A nanobody at the surface of an ester cyclase

An isoleucine on one of the ester cyclase's helices offered a distinctive hydrophobic landmark, and the starting nanobody gathered side chains from its first two binding loops, CDR1 and CDR2, around it. A script then proposed swaps, and each candidate was compared with the working design, the best one up to that point. All structures and effects on binding described here were computed, and none was measured.

Target sequence, possibly one domain of the enzyme: MEEARNITVRSCEVFNDHDERPPNVAEFTFEAPGGVRLEGREPAASYDKARLKGFPNARRTVQNEVVSGPWVVQECTVEGRHSDPLDGPAGIISATGREVVVKCVHIGRYENGFATDVKLYYDQIDLLTQLGLMSEPA

Starting nanobody: QVQLQESGGGLVQAGGSLRLSCAVSGITVKIFYMYWYRQAPGKQRELVAIILPTGRQFYADSAKGRFTISRDNTKNTVYLQMDNLKPEDTAVYYCNAQQPSENYWGQGTQVTVSS

A model of the two together, with the target as the first chain:
């Protein structure tokens, strides 16, 4: 339980430093919005790198954390400016220059101090709206 | 097996209208985020319209006021009504269905708007 929390904290630090670290688990699954399903830490790190590329100053802050057995759930806020091309689930989104504040949930399952499953949830429509790409009719 | 089949595309004069349909099988459109995308030759695919499970609708600026996304849950079909068409609307239009862990695409339907 304490090991799982420590690993999650280190993952947040890696994200905020825009660092590339080797996988900490040989067998690992990652899921994210847009039907993203990846196996192995390296493909998941490549996903984060692609997202960080669009937001080179992105910062993730943990707002709340729930720990239950092998599970750690973090409510997070990610802030950044969309200053570079962003790899989205349906293709490249040219830089909009917009600043975003995205709420997300990170759900991790840990065994023997290693992550085995990670799921990321966030509101894609909210992101698109903040980027100025979509809006509701008046 | 999930299938999204677009239809209703074709050649139309500027100022005209078309109604695209996306007939869906293997999933229930009501519980999916349903999207219309389009892609002109040599351009990036761009988002046009979204309808949420709640029925809320979102549009790109290029589509607002001219296009309307809608859904018929009994026919498991999503529509894009396109009015006042312009040559710039010429593209292949794709239907897309998403949930957090699922992402399905149709094969597209060509819309060509002549001057």
């Amino acid at each position: 339980m304490e090991e799982a929390r420590n690993i999650t904290v280190r993952s947040c630090e890696v994200f905020n430093d825009h660092d590339e670290r080797p996988p900490n688990v040989a067998e690992f699954t990652f899921e994210a919005p847009g039907g993203v399903r990846l196996e192995g830490r390296e493909p998941a790190a490549s996903y984060d790198k692609a997202r960080l590329k669009g937001f080179p100053n992105a910062r993730r802050t943990v707002q709340n954390e729930v720990v239950s057995g092998p599970w750690v759930v973090q409510e997070c806020t990610v802030e950044g400016r969309h200053s570079d091309p962003l790899d989205g689930p349906a293709g490249i989104i040219s830089a909009t220059g917009r600043e975003v504040v995205v709420k997300c949930v990170h759900i991790g399952r840990y065994e023997n101090g290693f992550a085995t499953d990670v799921k990321l949830y966030y509101d894609q429509i909210d992101l698109l709206t903040q980027l100025g790409l979509m809006s509701e009719p008046a | 097996q999930v299938q999204l089949q677009e239809s209703g595309g074709g050649l139309v004069q500027a100022g005209g209208s078309l109604r695209l349909s996306c007939a869906v099988s293997g999933i229930t459109v009501k519980i999916f985020y349903m999207y219309w995308y389009r892609q002109a030759p040599g351009k990036q695919r761009e988002l046009v319209a979204i309808i949420l499970p709640t029925g809320r609708q979102f549009y790109a600026d290029s589509a607002k006021g001219r296009f309307t996304i809608s859904r018929d849950n009994t026919k498991n079909t999503v529509y894009l009504q396109m009015d006042n068409l312009k040559p710039e609307d010429t593209a292949v239009y794709y239907c897309n269905a998403q949930q957090p862990s699922e992402n399905y695409w149709g094969q597209g339907t060509q819309v060509t708007v002549s001057s």

Residues are numbered sequentially along each chain, without an antibody numbering scheme. The isoleucine was the target's I125, and the binder's Y33, I50, L52 and F58 rested against it. CDR2 also followed the target's tail from M134 to P137, while CDR3 met the loop containing G34 and G35. Every swap below was made in the binder.

With Y33K, in CDR1, predicted affinity was lower. The tyrosine had lain against the target's I125, whereas the lysine found no lasting partner, and the binder's P100 lost its backbone hydrogen bond to the target's G35. A flexible, charged side chain was probably a poor substitute for a ring on this nonpolar surface.

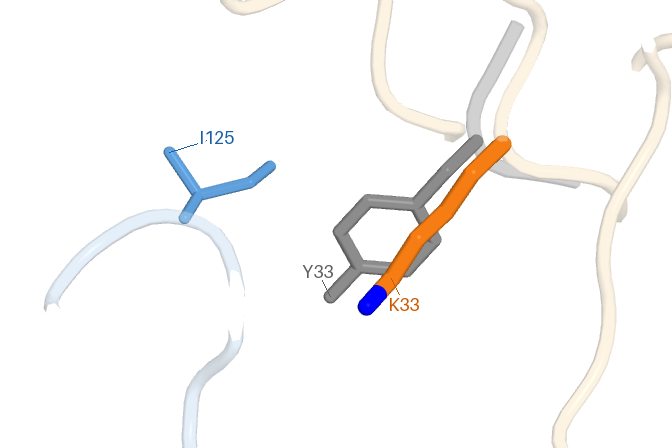
Y33K is shown beside the target's I125, with the old side chain in gray, the new one in orange and the target in blue. Dashes in these pictures mark polar contacts in a single prediction; the text goes by what most predictions agree on, which may be fewer bonds.

P100M, in CDR3, had a positive predicted effect. Proline had offered a backbone hydrogen bond to the target's G35. Methionine kept it, added another to G34, and settled against E31, A32, P33 and Y121. The binder's S101 also engaged E31, although N103 lost its hydrogen bond to G34. The gain plausibly came from a longer nonpolar side chain and from the backbone NH that proline lacks. This candidate became the working design.

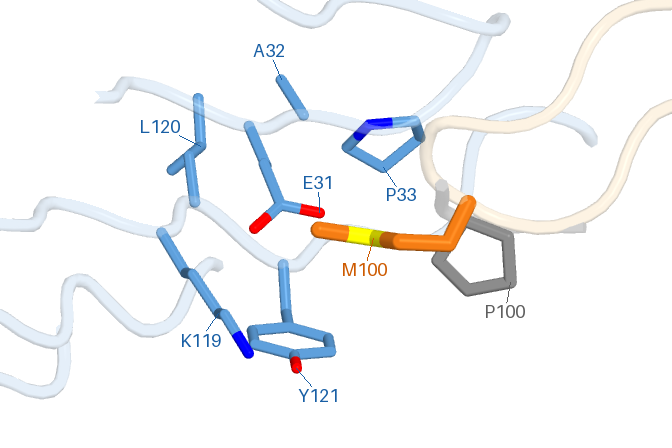
P100M is shown with the target's E31, A32, P33, K119, L120 and Y121.

Predicted affinity fell with Y59M, in CDR2. Like tyrosine, methionine made a backbone hydrogen bond to the target's S135 and touched P137, and the binder's Q57 and N103 even gained contacts. The contacts therefore did not explain the loss, though a flat ring may suit a proline partner better than a flexible chain does.

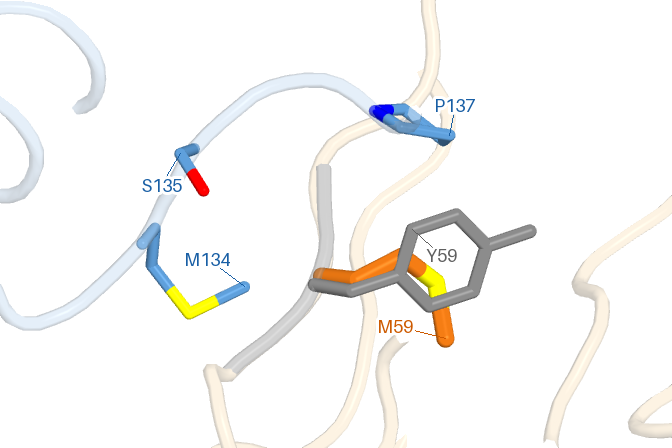
Y59M is shown with the target's M134, S135 and P137.

Y59S had a strongly negative predicted effect. The complex could no longer be modelled with confidence, so the new contacts were unknown. Serine is small and polar, and presumably could not cover the target's P137 as tyrosine had.

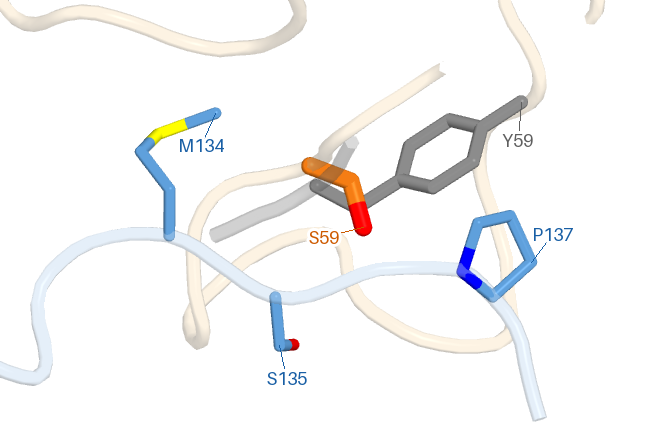
Y59S is shown with the target's M134, S135 and P137.

Q57R, S101A and N103A together raised predicted affinity. In CDR2, arginine only grazed the target's tail, much as glutamine had. In CDR3, A101 gave up the serine's hydrogen bond to the target's E31 but still leaned on that residue, and A103 remained at the fringe near G34 and G35. The binder's Q98 came to rest against G34. Trimming polar side chains may have let the loop sit more comfortably, but no single swap could be credited. All three entered the working design.

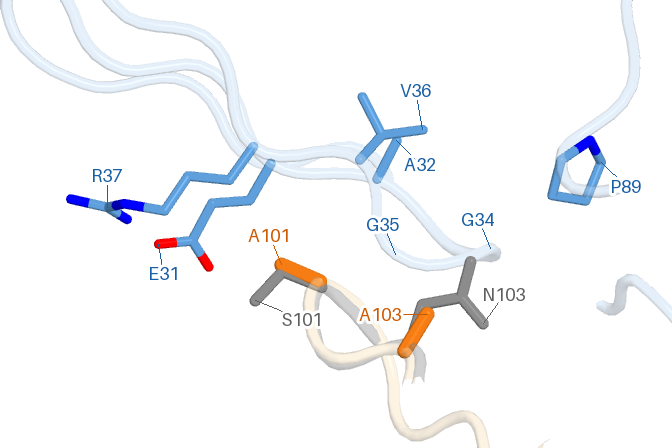
S101A and N103A are shown with the target's E31, A32, G34, G35, V36, R37 and P89.

E102D, in CDR3, left predicted affinity essentially unchanged. Glutamate had only brushed the target's G35, while aspartate formed a salt bridge with R37. The binder's A101 also reached R37, but M100 lost touch with E31. The gains and the loss may have cancelled, and an exposed salt bridge often yields little because water competes for both charges. The working design kept E102.

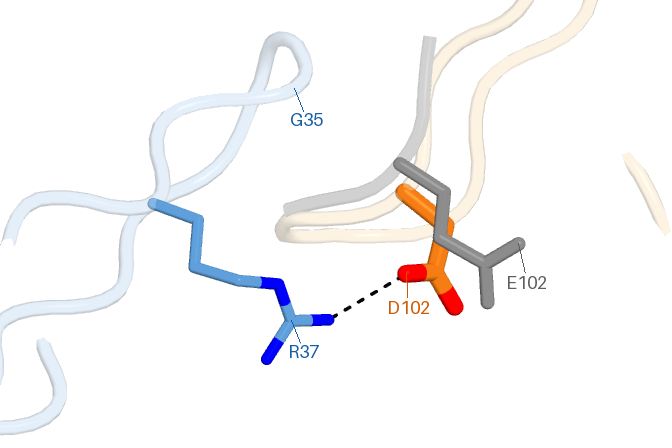
E102D is shown with the target's G35 and R37.

For Y35G, R56Y and F58Y combined, predicted affinity was far lower, and no reliable placement emerged. In the working design, Y35 of CDR1 hydrogen-bonded to the target's Q124, R56 of CDR2 formed a salt bridge with E136, and F58 lay across I125, M134, S135 and E136. The swaps removed a polar anchor and a charge and added a hydroxyl in a largely nonpolar spot, any of which could have contributed.

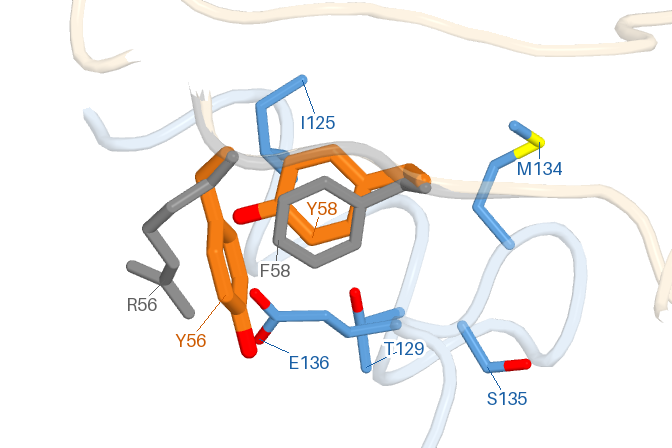
F58Y and R56Y are shown with the target's I125, T129, M134, S135 and E136, the variant laid onto the earlier design's pose.

Y59A lowered predicted affinity sharply. The backbone hydrogen bond to the target's S135 survived, but the contact with P137 disappeared. Since methionine had reached P137 and cost less than alanine or serine, covering that proline appeared to be an important job of this side chain.

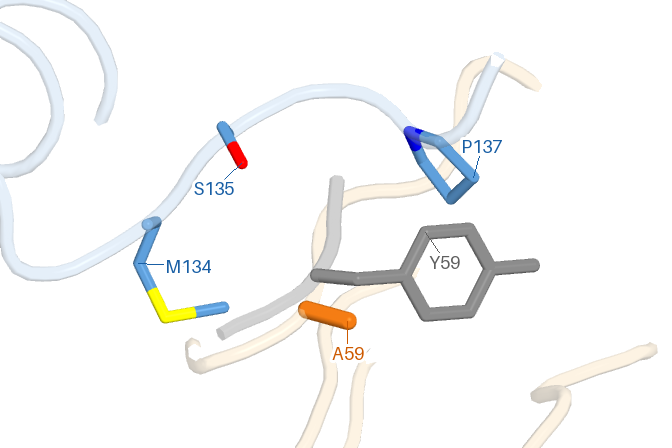
Y59A is shown with the target's M134, S135 and P137.

The predicted effect of F58N, Q98S and A101V was strongly negative, and the binding arrangement became uncertain. Asparagine put a small amide where a ring had covered the target's I125 and M134, serine shortened the side chain that had met G34, and valine added branching next to E31. Losing the ring was a plausible cause, but it was not tested alone.

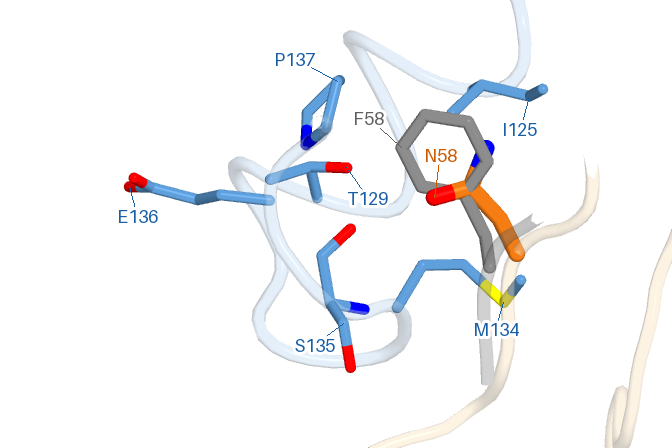
F58N is shown with the target's I125, T129, M134, S135, E136 and P137.

R56H by itself gave a far lower predicted affinity. Arginine had paired with the target's E136, and with histidine the nanobody could not be placed dependably. Histidine is shorter and mostly uncharged at neutral pH, which suggested that this site needed arginine's reach, its charge, or both.

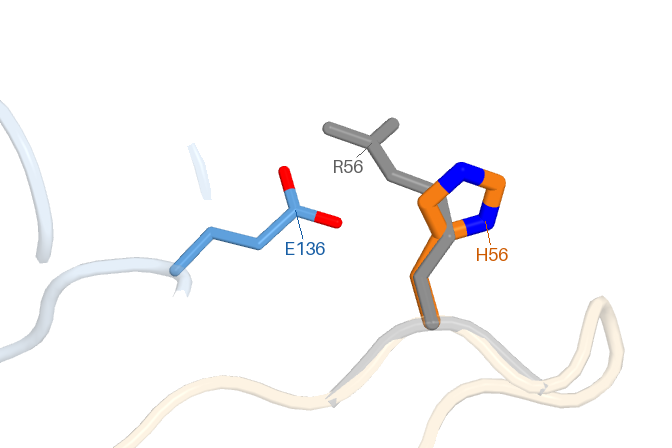
R56H is shown with the target's E136, the variant laid onto the earlier design's pose.

M100V had a negative predicted effect. Valine kept the contact with the target's Y121 and the backbone hydrogen bond to G35, but lost methionine's contacts with E31, A32 and P33 and its bond to G34. A short, branched side chain seemed unable to span this patch.

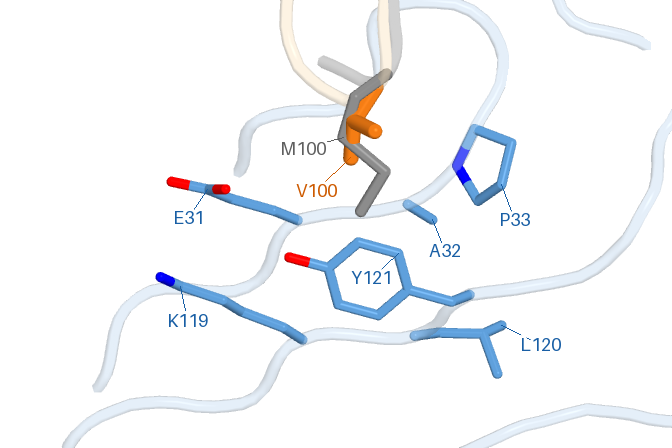
M100V is shown with the target's E31, A32, P33, K119, L120 and Y121.

Predicted affinity dropped steeply with Y33L, F58H and A101L, and the modelled complex was too uncertain to interpret. Both aromatic residues that had rested on the target's I125 were replaced, one by an aliphatic chain and the other by a more polar ring, while leucine added bulk beside E31. Their separate effects could not be told apart.

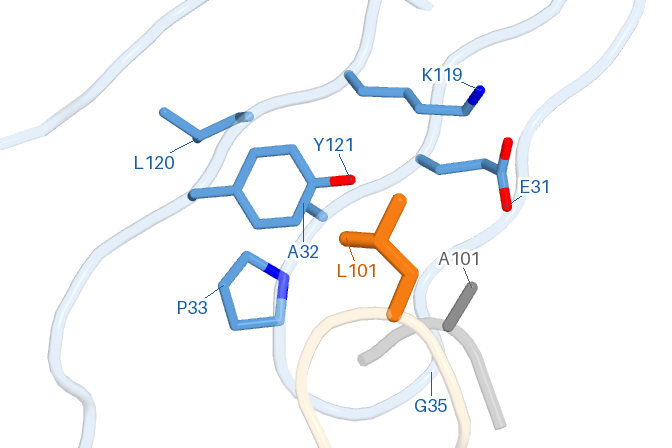
A101L is shown with the target's E31, A32, P33, G35, K119, L120 and Y121.

With M100F, predicted affinity was higher. Phenylalanine preserved methionine's contacts with the target's E31, A32, P33 and Y121, along with the backbone bonds to G34 and G35, and extended to K119 and L120. The binder's Q98 also gained a hydrogen bond to the target's Q124. A broad, rigid ring apparently filled this patch between strand and loop more completely, and F100 joined the working design.

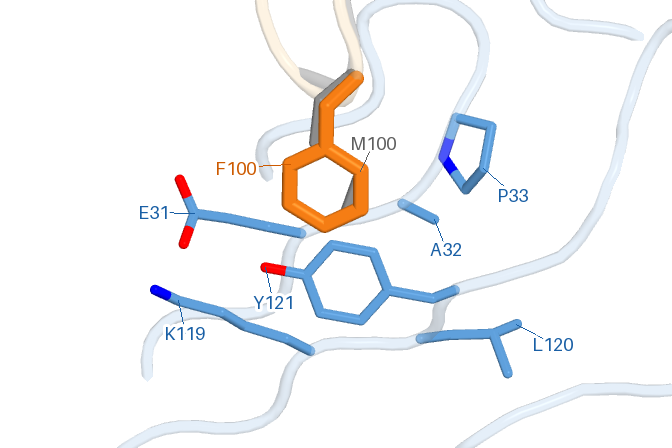
M100F is shown with the target's E31, A32, P33, K119, L120 and Y121.

Y33S, F100G and A101S together had a negative predicted effect. S33 made no steady contact where tyrosine had met the target's I125. G100 retained the backbone bonds to G34 and G35 but none of the ring's packing, and the binder's L47 slipped away from the target's L128. S101 restored a hydrogen bond to E31, which apparently could not make up for the lost nonpolar contact.

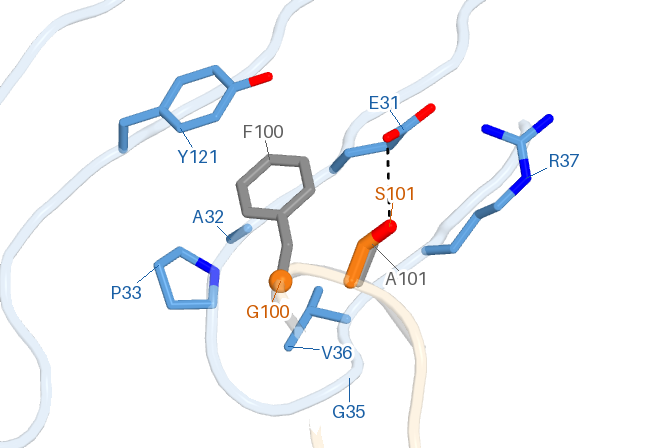
F100G and A101S are shown with the target's E31, A32, P33, G35, V36, R37 and Y121.

Y35R made predicted affinity far lower. Arginine still hydrogen-bonded to the target's Q124, as tyrosine had, but the binder's Q98 lost its own bond to Q124 and L47 lost contact with L128. A long, charged side chain may have disturbed the fit against the helix, so that keeping the hydrogen bond was not enough.

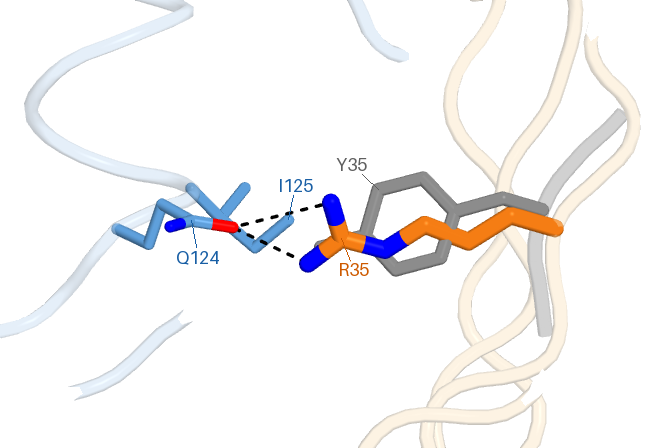
Y35R is shown with the target's Q124 and I125.

R56Y, F100H and A101K produced a strongly negative predicted effect, with no trustworthy model of the complex. The candidate gave up the charge that had paired with the target's E136, put a more polar ring into the patch by Y121, and placed lysine near E31. The result agreed with that of R56H, although the other swaps may have shared in the loss.

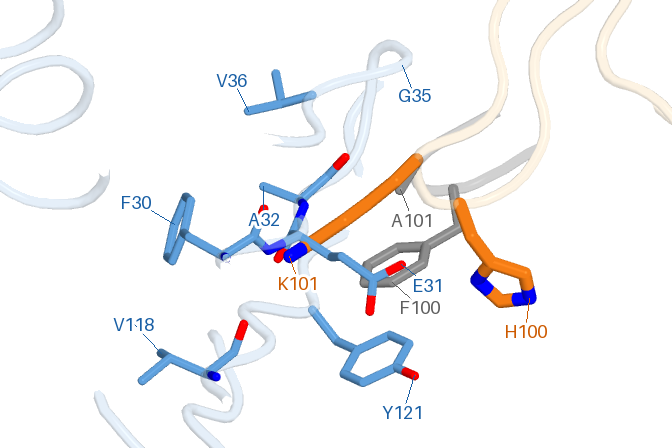
F100H and A101K are shown with the target's F30, E31, A32, G35, V36, V118 and Y121, the variant laid onto the earlier design's pose.

Predicted affinity was much lower for Y33D, Y35R and R56L, and the nanobody's position was again unresolved. Charges replaced the tyrosines that had met the target's I125 and Q124, and leucine could not form a salt bridge with E136. Each position had already fared poorly when changed alone, so the loss could not be assigned to one.

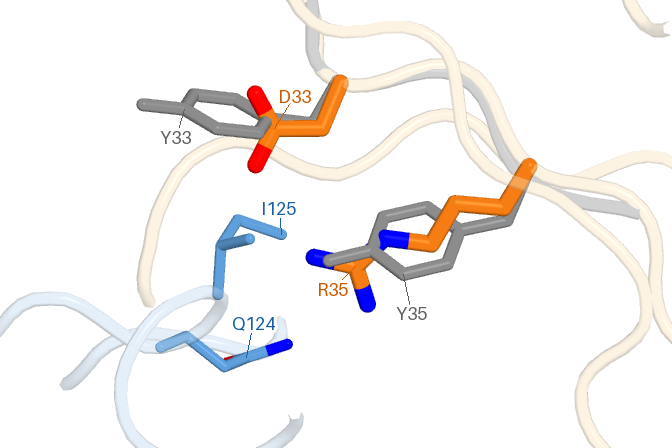
Y35R and Y33D are shown with the target's Q124 and I125, the variant laid onto the earlier design's pose.

R57L, Y59R and A103I lowered predicted affinity. L57 and I103 moved from glancing contact to packing against the target's P137 and G35, respectively, and R59 kept both the backbone bond to S135 and the contact with P137. However, the binder's K64 lost its hydrogen bond to S135, and Q98 lost its contacts with G34 and Q124. New packing at the edges may have come at the expense of these interactions, though no swap was isolated.

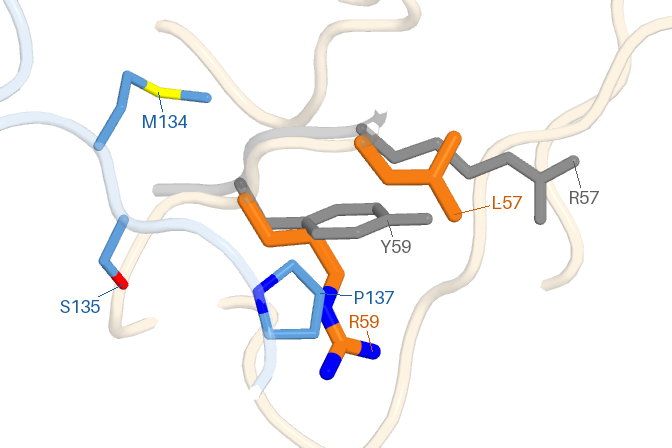
Y59R and R57L are shown with the target's M134, S135 and P137.

The best design overall was the one reached with M100F. It differed from the start by Q57R, P100F, S101A and N103A, its predicted affinity was far higher, and its interface was modelled with confidence.

Final nanobody: QVQLQESGGGLVQAGGSLRLSCAVSGITVKIFYMYWYRQAPGKQRELVAIILPTGRRFYADSAKGRFTISRDNTKNTVYLQMDNLKPEDTAVYYCNAQQFAEAYWGQGTQVTVSS

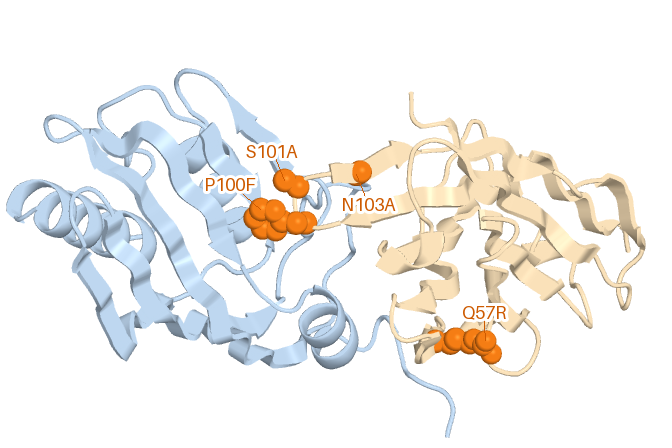
The whole final complex is shown with the target in pale blue, the binder in pale orange and the side chains that differ from the start as orange spheres.

Along the target's helix, the predictions favored nonpolar cover for I125, supplied by the binder's Y33, I50, L52 and F58, and a tyrosine at binder position 35 to hydrogen-bond with Q124. The evidence for F58 came only from combined swaps. Along the target's tail, they favored arginine at position 56 to pair with E136 and tyrosine at 59 to cover P137. The framework residues Y37, Q44, L47, K64 and W105 also touched the target but were never varied.

In CDR3, the predictions favored a large hydrophobic side chain at position 100, phenylalanine above all those tried, lying against the target's E31 to P33 and K119 to Y121 while its backbone bonded to G34 and G35. Alanines at 101 and 103 and arginine at 57 were favored as a group, and an added salt bridge to the target's R37 brought no net predicted gain. The changes to avoid were a charge at binder position 33 or 35, loss of the arginine at 56, and a small side chain at 59 or 100.